# Shaping a minibinder for a TusC homolog

The starting design is a 64-residue helical minibinder that lays its first and third helices against the target, a TusC homolog from Gammaproteobacteria.

Target sequence: MTTLAFVFNSLPHSTAKGREGLDALLATSAFTEDIKVFFVGAGVNQLRQNQHSADVLSRDYISAFKLMELYDIEDVFVCEQSMLQYQLDSEQLVIGAQVVETGEIAKQLSLCHKVLTF

Starting binder: GPSPEERRIRAALRRQYDFLLRYAAPYRDEIRPYIERYRELARTDPEAALELFVDIILETQALR

Predicted complex (target, then binder):
Amino acid sequence: MTTLAFVFNSLPHSTAKGREGLDALLATSAFTEDIKVFFVGAGVNQLRQNQHSADVLSRDYISAFKLMELYDIEDVFVCEQSMLQYQLDSEQLVIGAQVVETGEIAKQLSLCHKVLTF
Amino acid sequence: GPSPEERRIRAALRRQYDFLLRYAAPYRDEIRPYIERYRELARTDPEAALELFVDIILETQALR
Repeated sequence: MTTLAFVFNSLPHSTAKGREGLDALLATSAFTEDIKVFFVGAGVNQLRQNQHSADVLSRDYISAFKLMELYDIEDVFVCEQSMLQYQLDSEQLVIGAQVVETGEIAKQLSLCHKVLTF
Repeated sequence: GPSPEERRIRAALRRQYDFLLRYAAPYRDEIRPYIERYRELARTDPEAALELFVDIILETQALR
């Protein structure tokens, strides 16, 4: 059984990567439930709600991470250290996610057979 | 007619194929044979198709 990791580590303003990653993730989710999603480094900003942006594309794509709940993608991890770095708390995330320490991120990644980074 | 589950799987296969076409577009000459193989595998071996889907994304990232 292949467990896939989708790692989001880029800023929202380089939005092609995050949007591409979300598209790949949602396209895959109908095939398998063995998916883990990780937001680390600058990537935690991809979940920051209340973005003041005239760019409709950025606004649509951030809200679209909420589709993970609709698609029953439950193994969603956000790096606690990265959230502290970027001054984010759980109330500011557009989704519910498991905020975990770096060691747990590493453990969960080690369980995955393939890793895609966006 | 096809079941709801079969419709979901067919939609997912089509969505993955469309994604690969868009994602690899700048490198279509290099990637097209693998995308064509994905299309063939998706009909007969969805698990192998999923593995290939991931590998095509990885290869495209290496080219970008």

Binder helix 1 follows a helical stretch of the target from E20 to F31. Helix 3 also touches that stretch and reaches the target's strands, covering L4, L116 and F118. Nothing here is measured in a lab: structures and outcomes alike are computed predictions.

Each trial makes one or two substitutions in the running best, which at first is the starting binder.

## Trial 1: R22P and L58Q

Binder R22, in helix 1, forms a salt bridge with target D23, while L58, in helix 3, rests on target L116. What do proline and glutamine do in their places?

Result: Predicted binding is reduced. P22 makes no lasting target contact, and binder R15 loses its hydrogen bond to target Y71. Q58 stays on target L116 and hydrogen-bonds to the V115 backbone. The lost salt bridge and proline's tendency to disrupt helices may outweigh that gain.

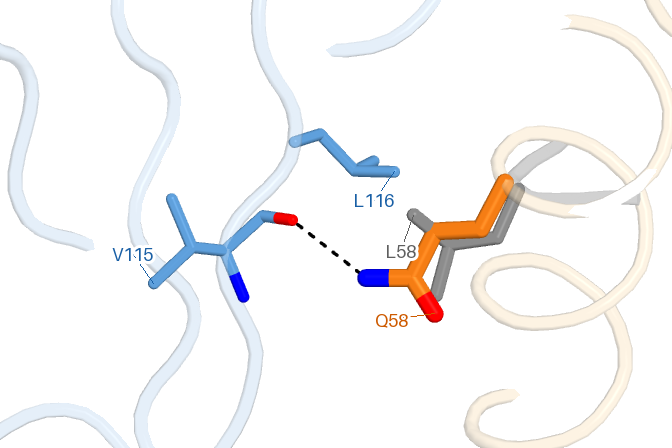
L58Q beside target V115 and L116, with the old side chain gray, the new one orange and target residues blue. The close-ups each come from a single predicted structure, whose polar contacts are dashed; the text goes by what most predictions agree on, which may be fewer bonds.

## Trial 2: Q61N

Binder Q61, in helix 3, hydrogen-bonds to the backbone of target T117. Does shortening it to asparagine matter?

Result: Predicted binding is essentially unchanged. N61 only grazes target T117, suggesting that the hydrogen bond contributes little. The running best keeps Q61.

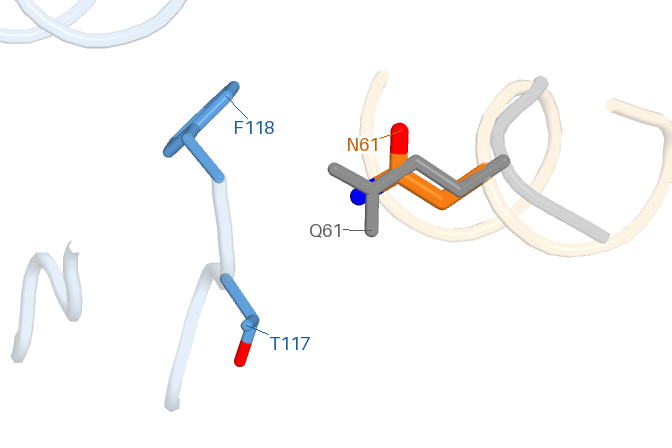
Q61N near target T117 and F118.

## Trial 3: Y23R

Binder Y23, in helix 1, lies against target E20 and F118. How does arginine fare between an acid and an aromatic ring?

Result: The variant ranks far lower, and it cannot be placed reliably on the target. Tyrosine's ring probably supplies packing that a flexible, charged chain cannot replace, even with an opposite charge nearby.

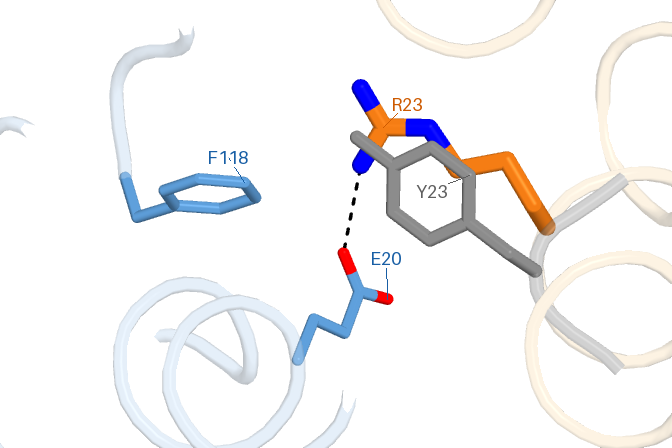
Y23R beside target E20 and F118.

## Trial 4: Q16F and L58W

In helix 1, binder Q16 touches target A27 and hydrogen-bonds to T28, while binder L58 meets target L116. What if both become aromatic?

Result: The pair is predicted to diminish binding sharply. No dependable binding arrangement emerges. Either ring may be too bulky for its site, but their effects cannot be separated.

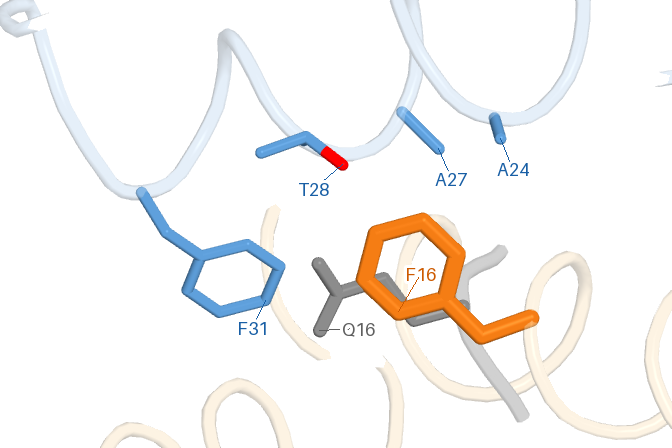
Q16F among target A24, A27, T28 and F31.

## Trial 5: L13K and Q61Y

Binder L13, in helix 1, leans on target F31, and Q61 bonds to the target's T117 backbone. What follows from lysine at 13 and tyrosine at 61?

Result: The design ranks about the same, and neither substitution is kept. K13 still lies against target F31, plausibly using the hydrocarbon part of its chain. Y61 only brushes target T117, again suggesting a dispensable bond. Helix 1 also sheds contacts with target D23, A30 and Y71 at no evident net cost.

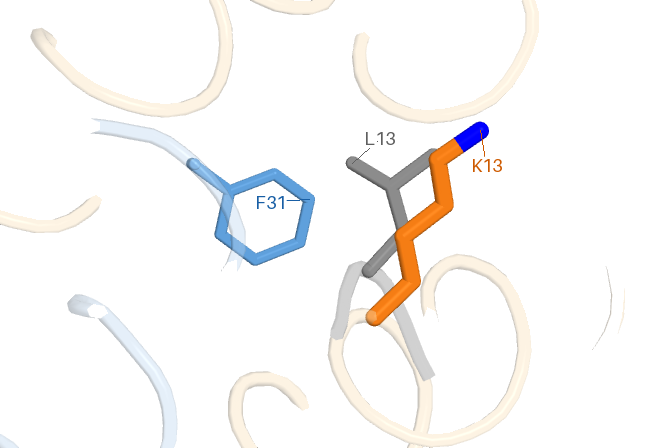
L13K next to target F31.

## Trial 6: I9Q and V54I

Binder I9, in helix 1, skims target F31, while V54, in helix 3, sits on target L4, K114 and L116. How do glutamine at 9 and isoleucine at 54 compare?

Result: Predicted binding is improved, and both substitutions enter the running best. Q9 settles against target F31, and I54 covers target L4 and L116 but leaves K114. Nearby, binder Q16 gains a hydrogen bond to the target's A27 backbone, and binder L50 shifts from target L4 to T28. Isoleucine's extra carbon may fill the hydrophobic strand surface better, though Q9 could equally be responsible.

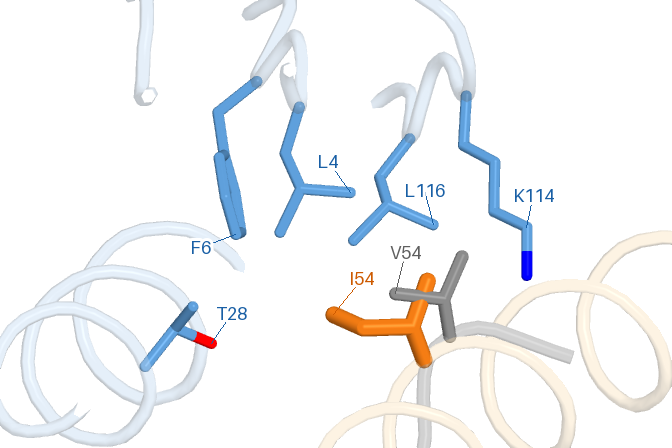
V54I among target L4, F6, T28, K114 and L116.

## Trial 7: A12V and F19H

In helix 1, binder A12 touches target F31, and binder F19 spans target E20, D23 and A24. What happens with valine at 12 and histidine at 19?

Result: Predicted binding is greatly reduced, and the binder's placement becomes uncertain. Branched valine may crowd a close approach between helices, or the smaller, more polar histidine may cover the target less well.

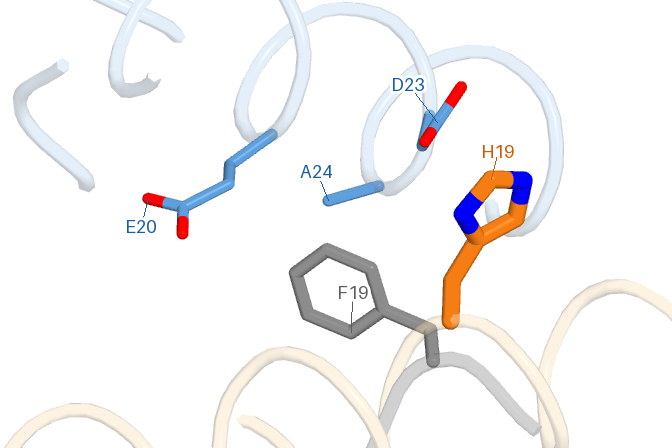
F19H near target E20, D23 and A24, with the variant laid onto the earlier design's pose.

## Trial 8: I54K

Binder I54 nestles against target L4 and L116. What does lysine do here?

Result: This substitution alone is predicted to diminish binding severely, leaving no trustworthy model of the complex. The likely cause is the cost of burying a charge against leucines, with the target's positive K114 close by.

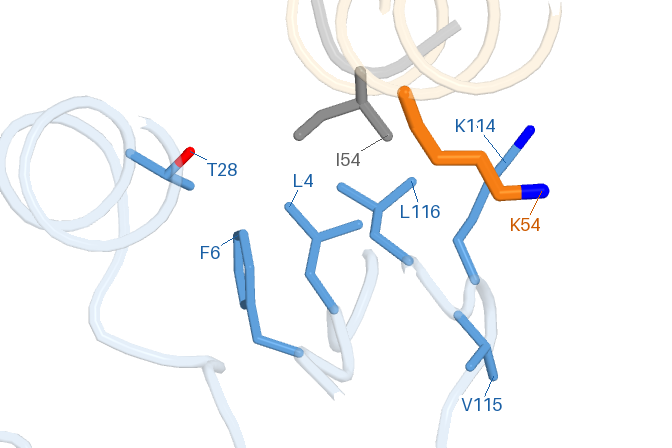
I54K facing target L4, F6, K114 and L116.

## Trial 9: R8P and A12T

Early in helix 1, binder R8 scarcely reaches target A30, and binder A12 contacts target F31. How does the design respond to proline at 8 and threonine at 12?

Result: It ranks much lower. T12 touches target A30 and F31, but P8 has no stable contact. Binder L50 comes off target T28, and binder F53 off target A24. Proline may distort the helix, or threonine, branched like valine, may wedge the surfaces apart.

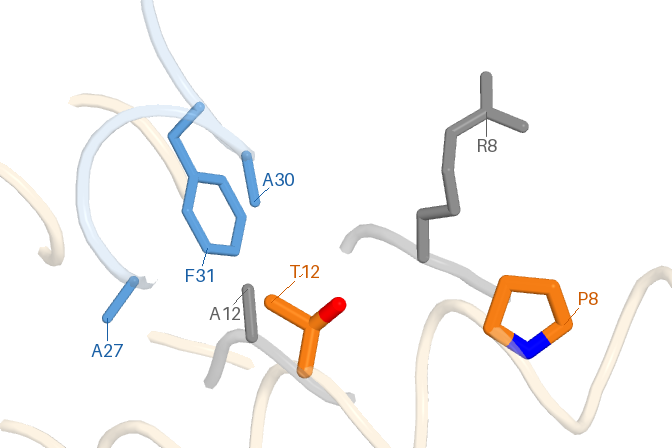
A12T and R8P near target A27, A30 and F31.

## Trial 10: D55W and Q61S

In helix 3, binder D55 forms a salt bridge with target K114, and binder Q61 bonds to the target's T117 backbone. What comes of tryptophan at 55 and serine at 61?

Result: Predicted binding is strongly reduced, with no clear docking position. Since earlier changes at 61 are tolerated, suspicion falls on trading the salt bridge for a bulky ring, although D55W is not tested alone.

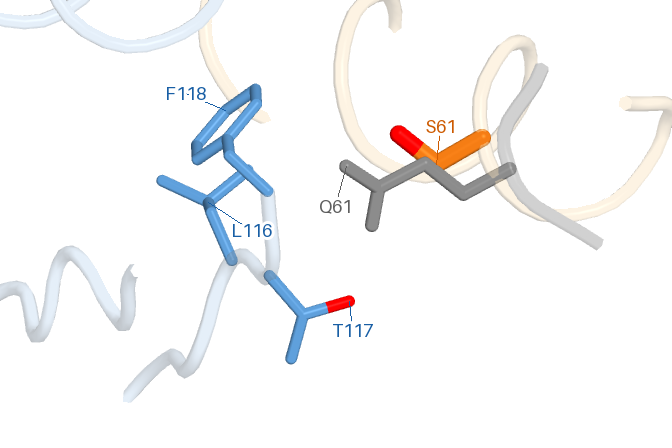
Q61S near target L116, T117 and F118.

## Trial 11: F19W and F53Y

Binder F19 covers target E20, D23 and A24, and binder F53 meets the same alanine from helix 3. What if they become tryptophan and tyrosine?

Result: The pair ranks far lower. W19 keeps those neighbors and hydrogen-bonds to the target's E20 backbone, but Y53 makes only glancing contact with target A24 and T28. Binder R15, Q16 and R22 lose their polar links to the target. The larger rings may not fit together around target A24.

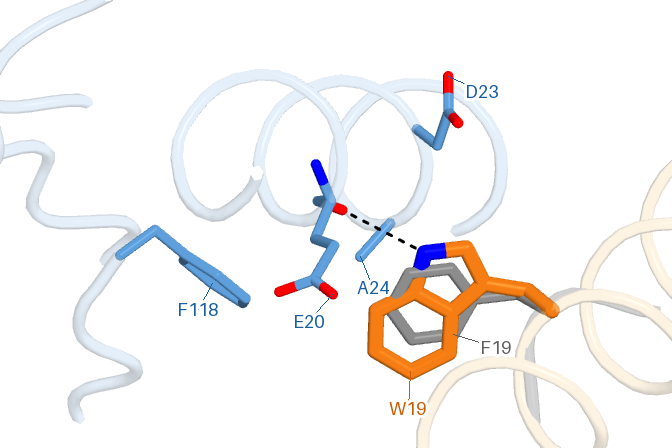
F19W beside target E20, D23, A24 and F118.

## Trial 12: Q16W and I54F

Binder Q16 now touches target A27 and bonds to its backbone, while binder I54 sits on target L4 and L116. How do tryptophan at 16 and phenylalanine at 54 fare?

Result: Together they are predicted to diminish binding greatly, and the binder finds no convincing position. Phenylalanine keeps 54 hydrophobic, so excess bulk at one or both sites is a plausible cause.

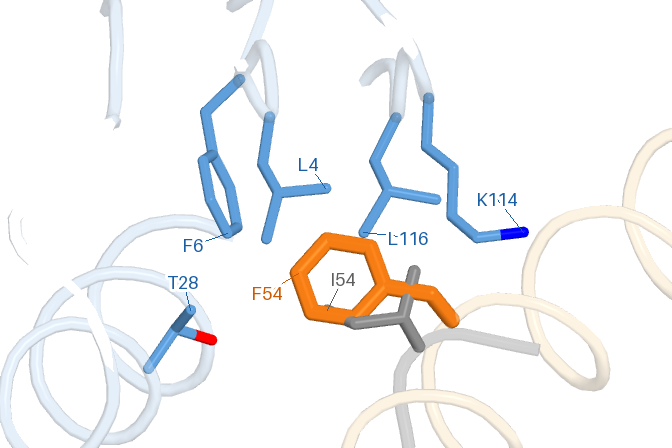
I54F among target L4, F6, T28, K114 and L116.

## Trial 13: L50N

Binder L50, in helix 3, rests against target T28. What does a polar asparagine change?

Result: L50N is predicted to boost binding and joins the running best. N50 lies against target F31. Binder Q9 gains a hydrogen bond to the target's A30 backbone, binder A12 reaches target A27, and binder I54 reaches target T28. Binder Q16 loses its bond to target A27, and binder R64 its salt bridge to target E20. The compact side chain may let both helices settle more favorably.

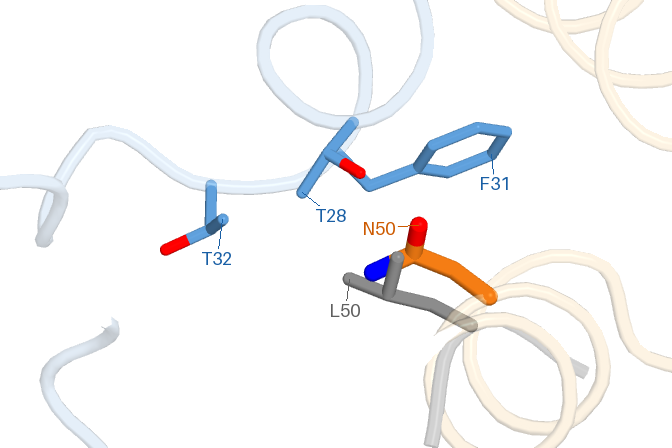
L50N beside target T28, F31 and T32.

## Trial 14: Q9F and F19Y

Binder Q9 touches target A30 and F31 and bonds to the A30 backbone, while binder F19 still spans target E20, D23 and A24. What do phenylalanine at 9 and tyrosine at 19 bring?

Result: The variant ranks lower. F9 keeps the packing but cannot make glutamine's hydrogen bond. Y19 adds one to target E20, while binder Y23 leaves target F118 and bonds to D23. Binder R64 regains its salt bridge. These exposed polar gains may not repay the lost backbone bond and aromatic packing.

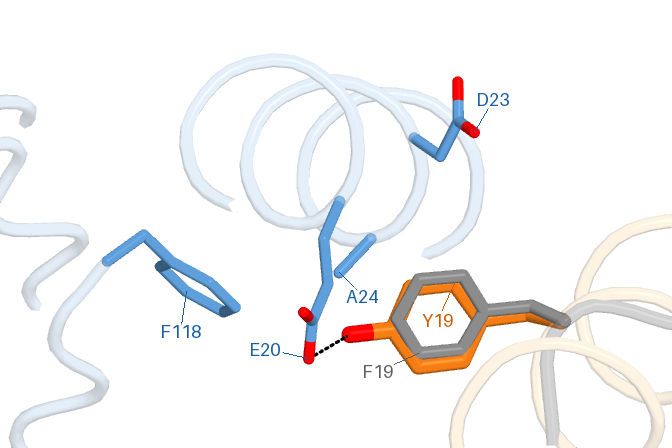
F19Y beside target E20, D23, A24 and F118.

## Trial 15: I31L and E47F

Neither binder I31, in helix 2, nor E47, in helix 3, touches the target consistently. Do leucine at 31 and phenylalanine at 47 make a difference?

Result: Predicted binding is improved, and both are carried forward. Binder L31 stays out of the interface, while F47 meets target F31. That aromatic contact is the likelier explanation, though L31 could help from within the binder's fold.

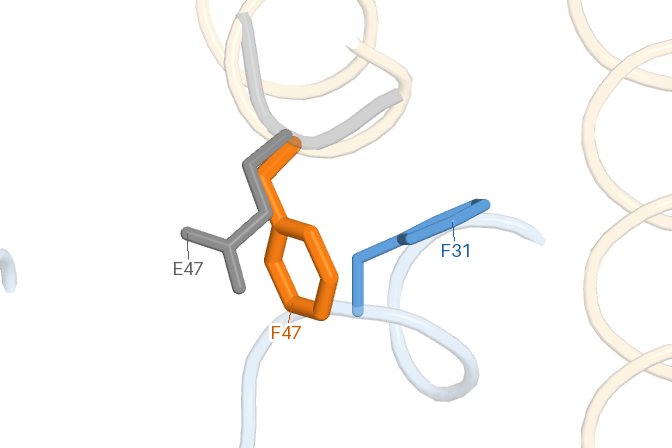
E47F next to target F31.

## Trial 16: N50R and L58F

Binder N50 now touches target F31 and hydrogen-bonds to T32, and binder L58 lies on target K114 and L116. What happens with arginine at 50 and phenylalanine at 58?

Result: Predicted binding is sharply reduced, so the running best stands. R50 keeps target F31 but loses the T32 bond, and F58 retains only target L116. Binder R8 and Q9 both come away from target A30. Despite new contacts from binder Q16 and R22, the larger side chains may shift the binder into a poorer fit.

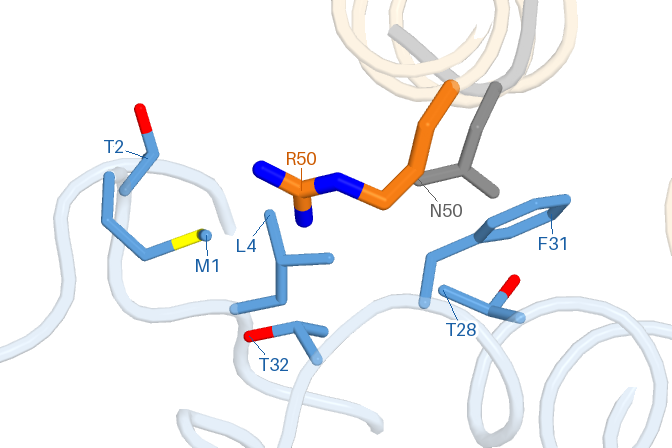
N50R among target L4, T28, F31 and T32.

## The design with I9Q, I31L, E47F, L50N and V54I

The overall best comes from trial 15. It ranks far higher than the start, and its interface is predicted with confidence.

Final binder: GPSPEERRQRAALRRQYDFLLRYAAPYRDELRPYIERYRELARTDPFAANELFIDIILETQALR

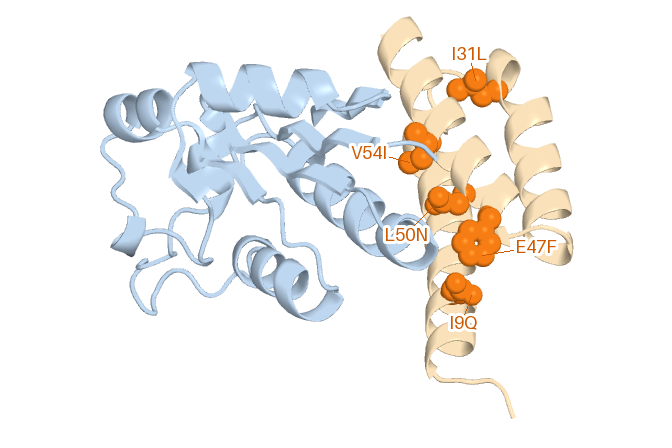
The whole final complex, with the target pale blue, the binder pale orange and side chains that differ from the start as orange spheres.

## What this target wants from a binder

On the target's strands, the predictions favor a medium-sized hydrophobic residue at binder position 54, with isoleucine covering target L4, T28 and L116. Binder I57 and L58 extend that patch, while acidic E51 and D55 pair with target K114.

Along the target's helix, they favor binder F19, Y23 and F53 as aromatic cover, and a small alanine at 12. Target F31 is best surrounded by nonpolar binder residues such as L13, P46 and F47, together with the amides Q9 and N50, which hydrogen-bond to the target's A30 backbone and T32, respectively. Binder positions 13 and 61 appear more forgiving.

The clearest things to avoid are lysine at binder position 54 and arginine at 23. Paired substitutions also caution, less conclusively, against proline in helix 1, branching at 12, replacing F19, and extra bulk at 16, 50, 53, 54, 55 or 58. A new hydrogen bond does not by itself ensure better predicted binding, so judge it alongside the contacts it displaces.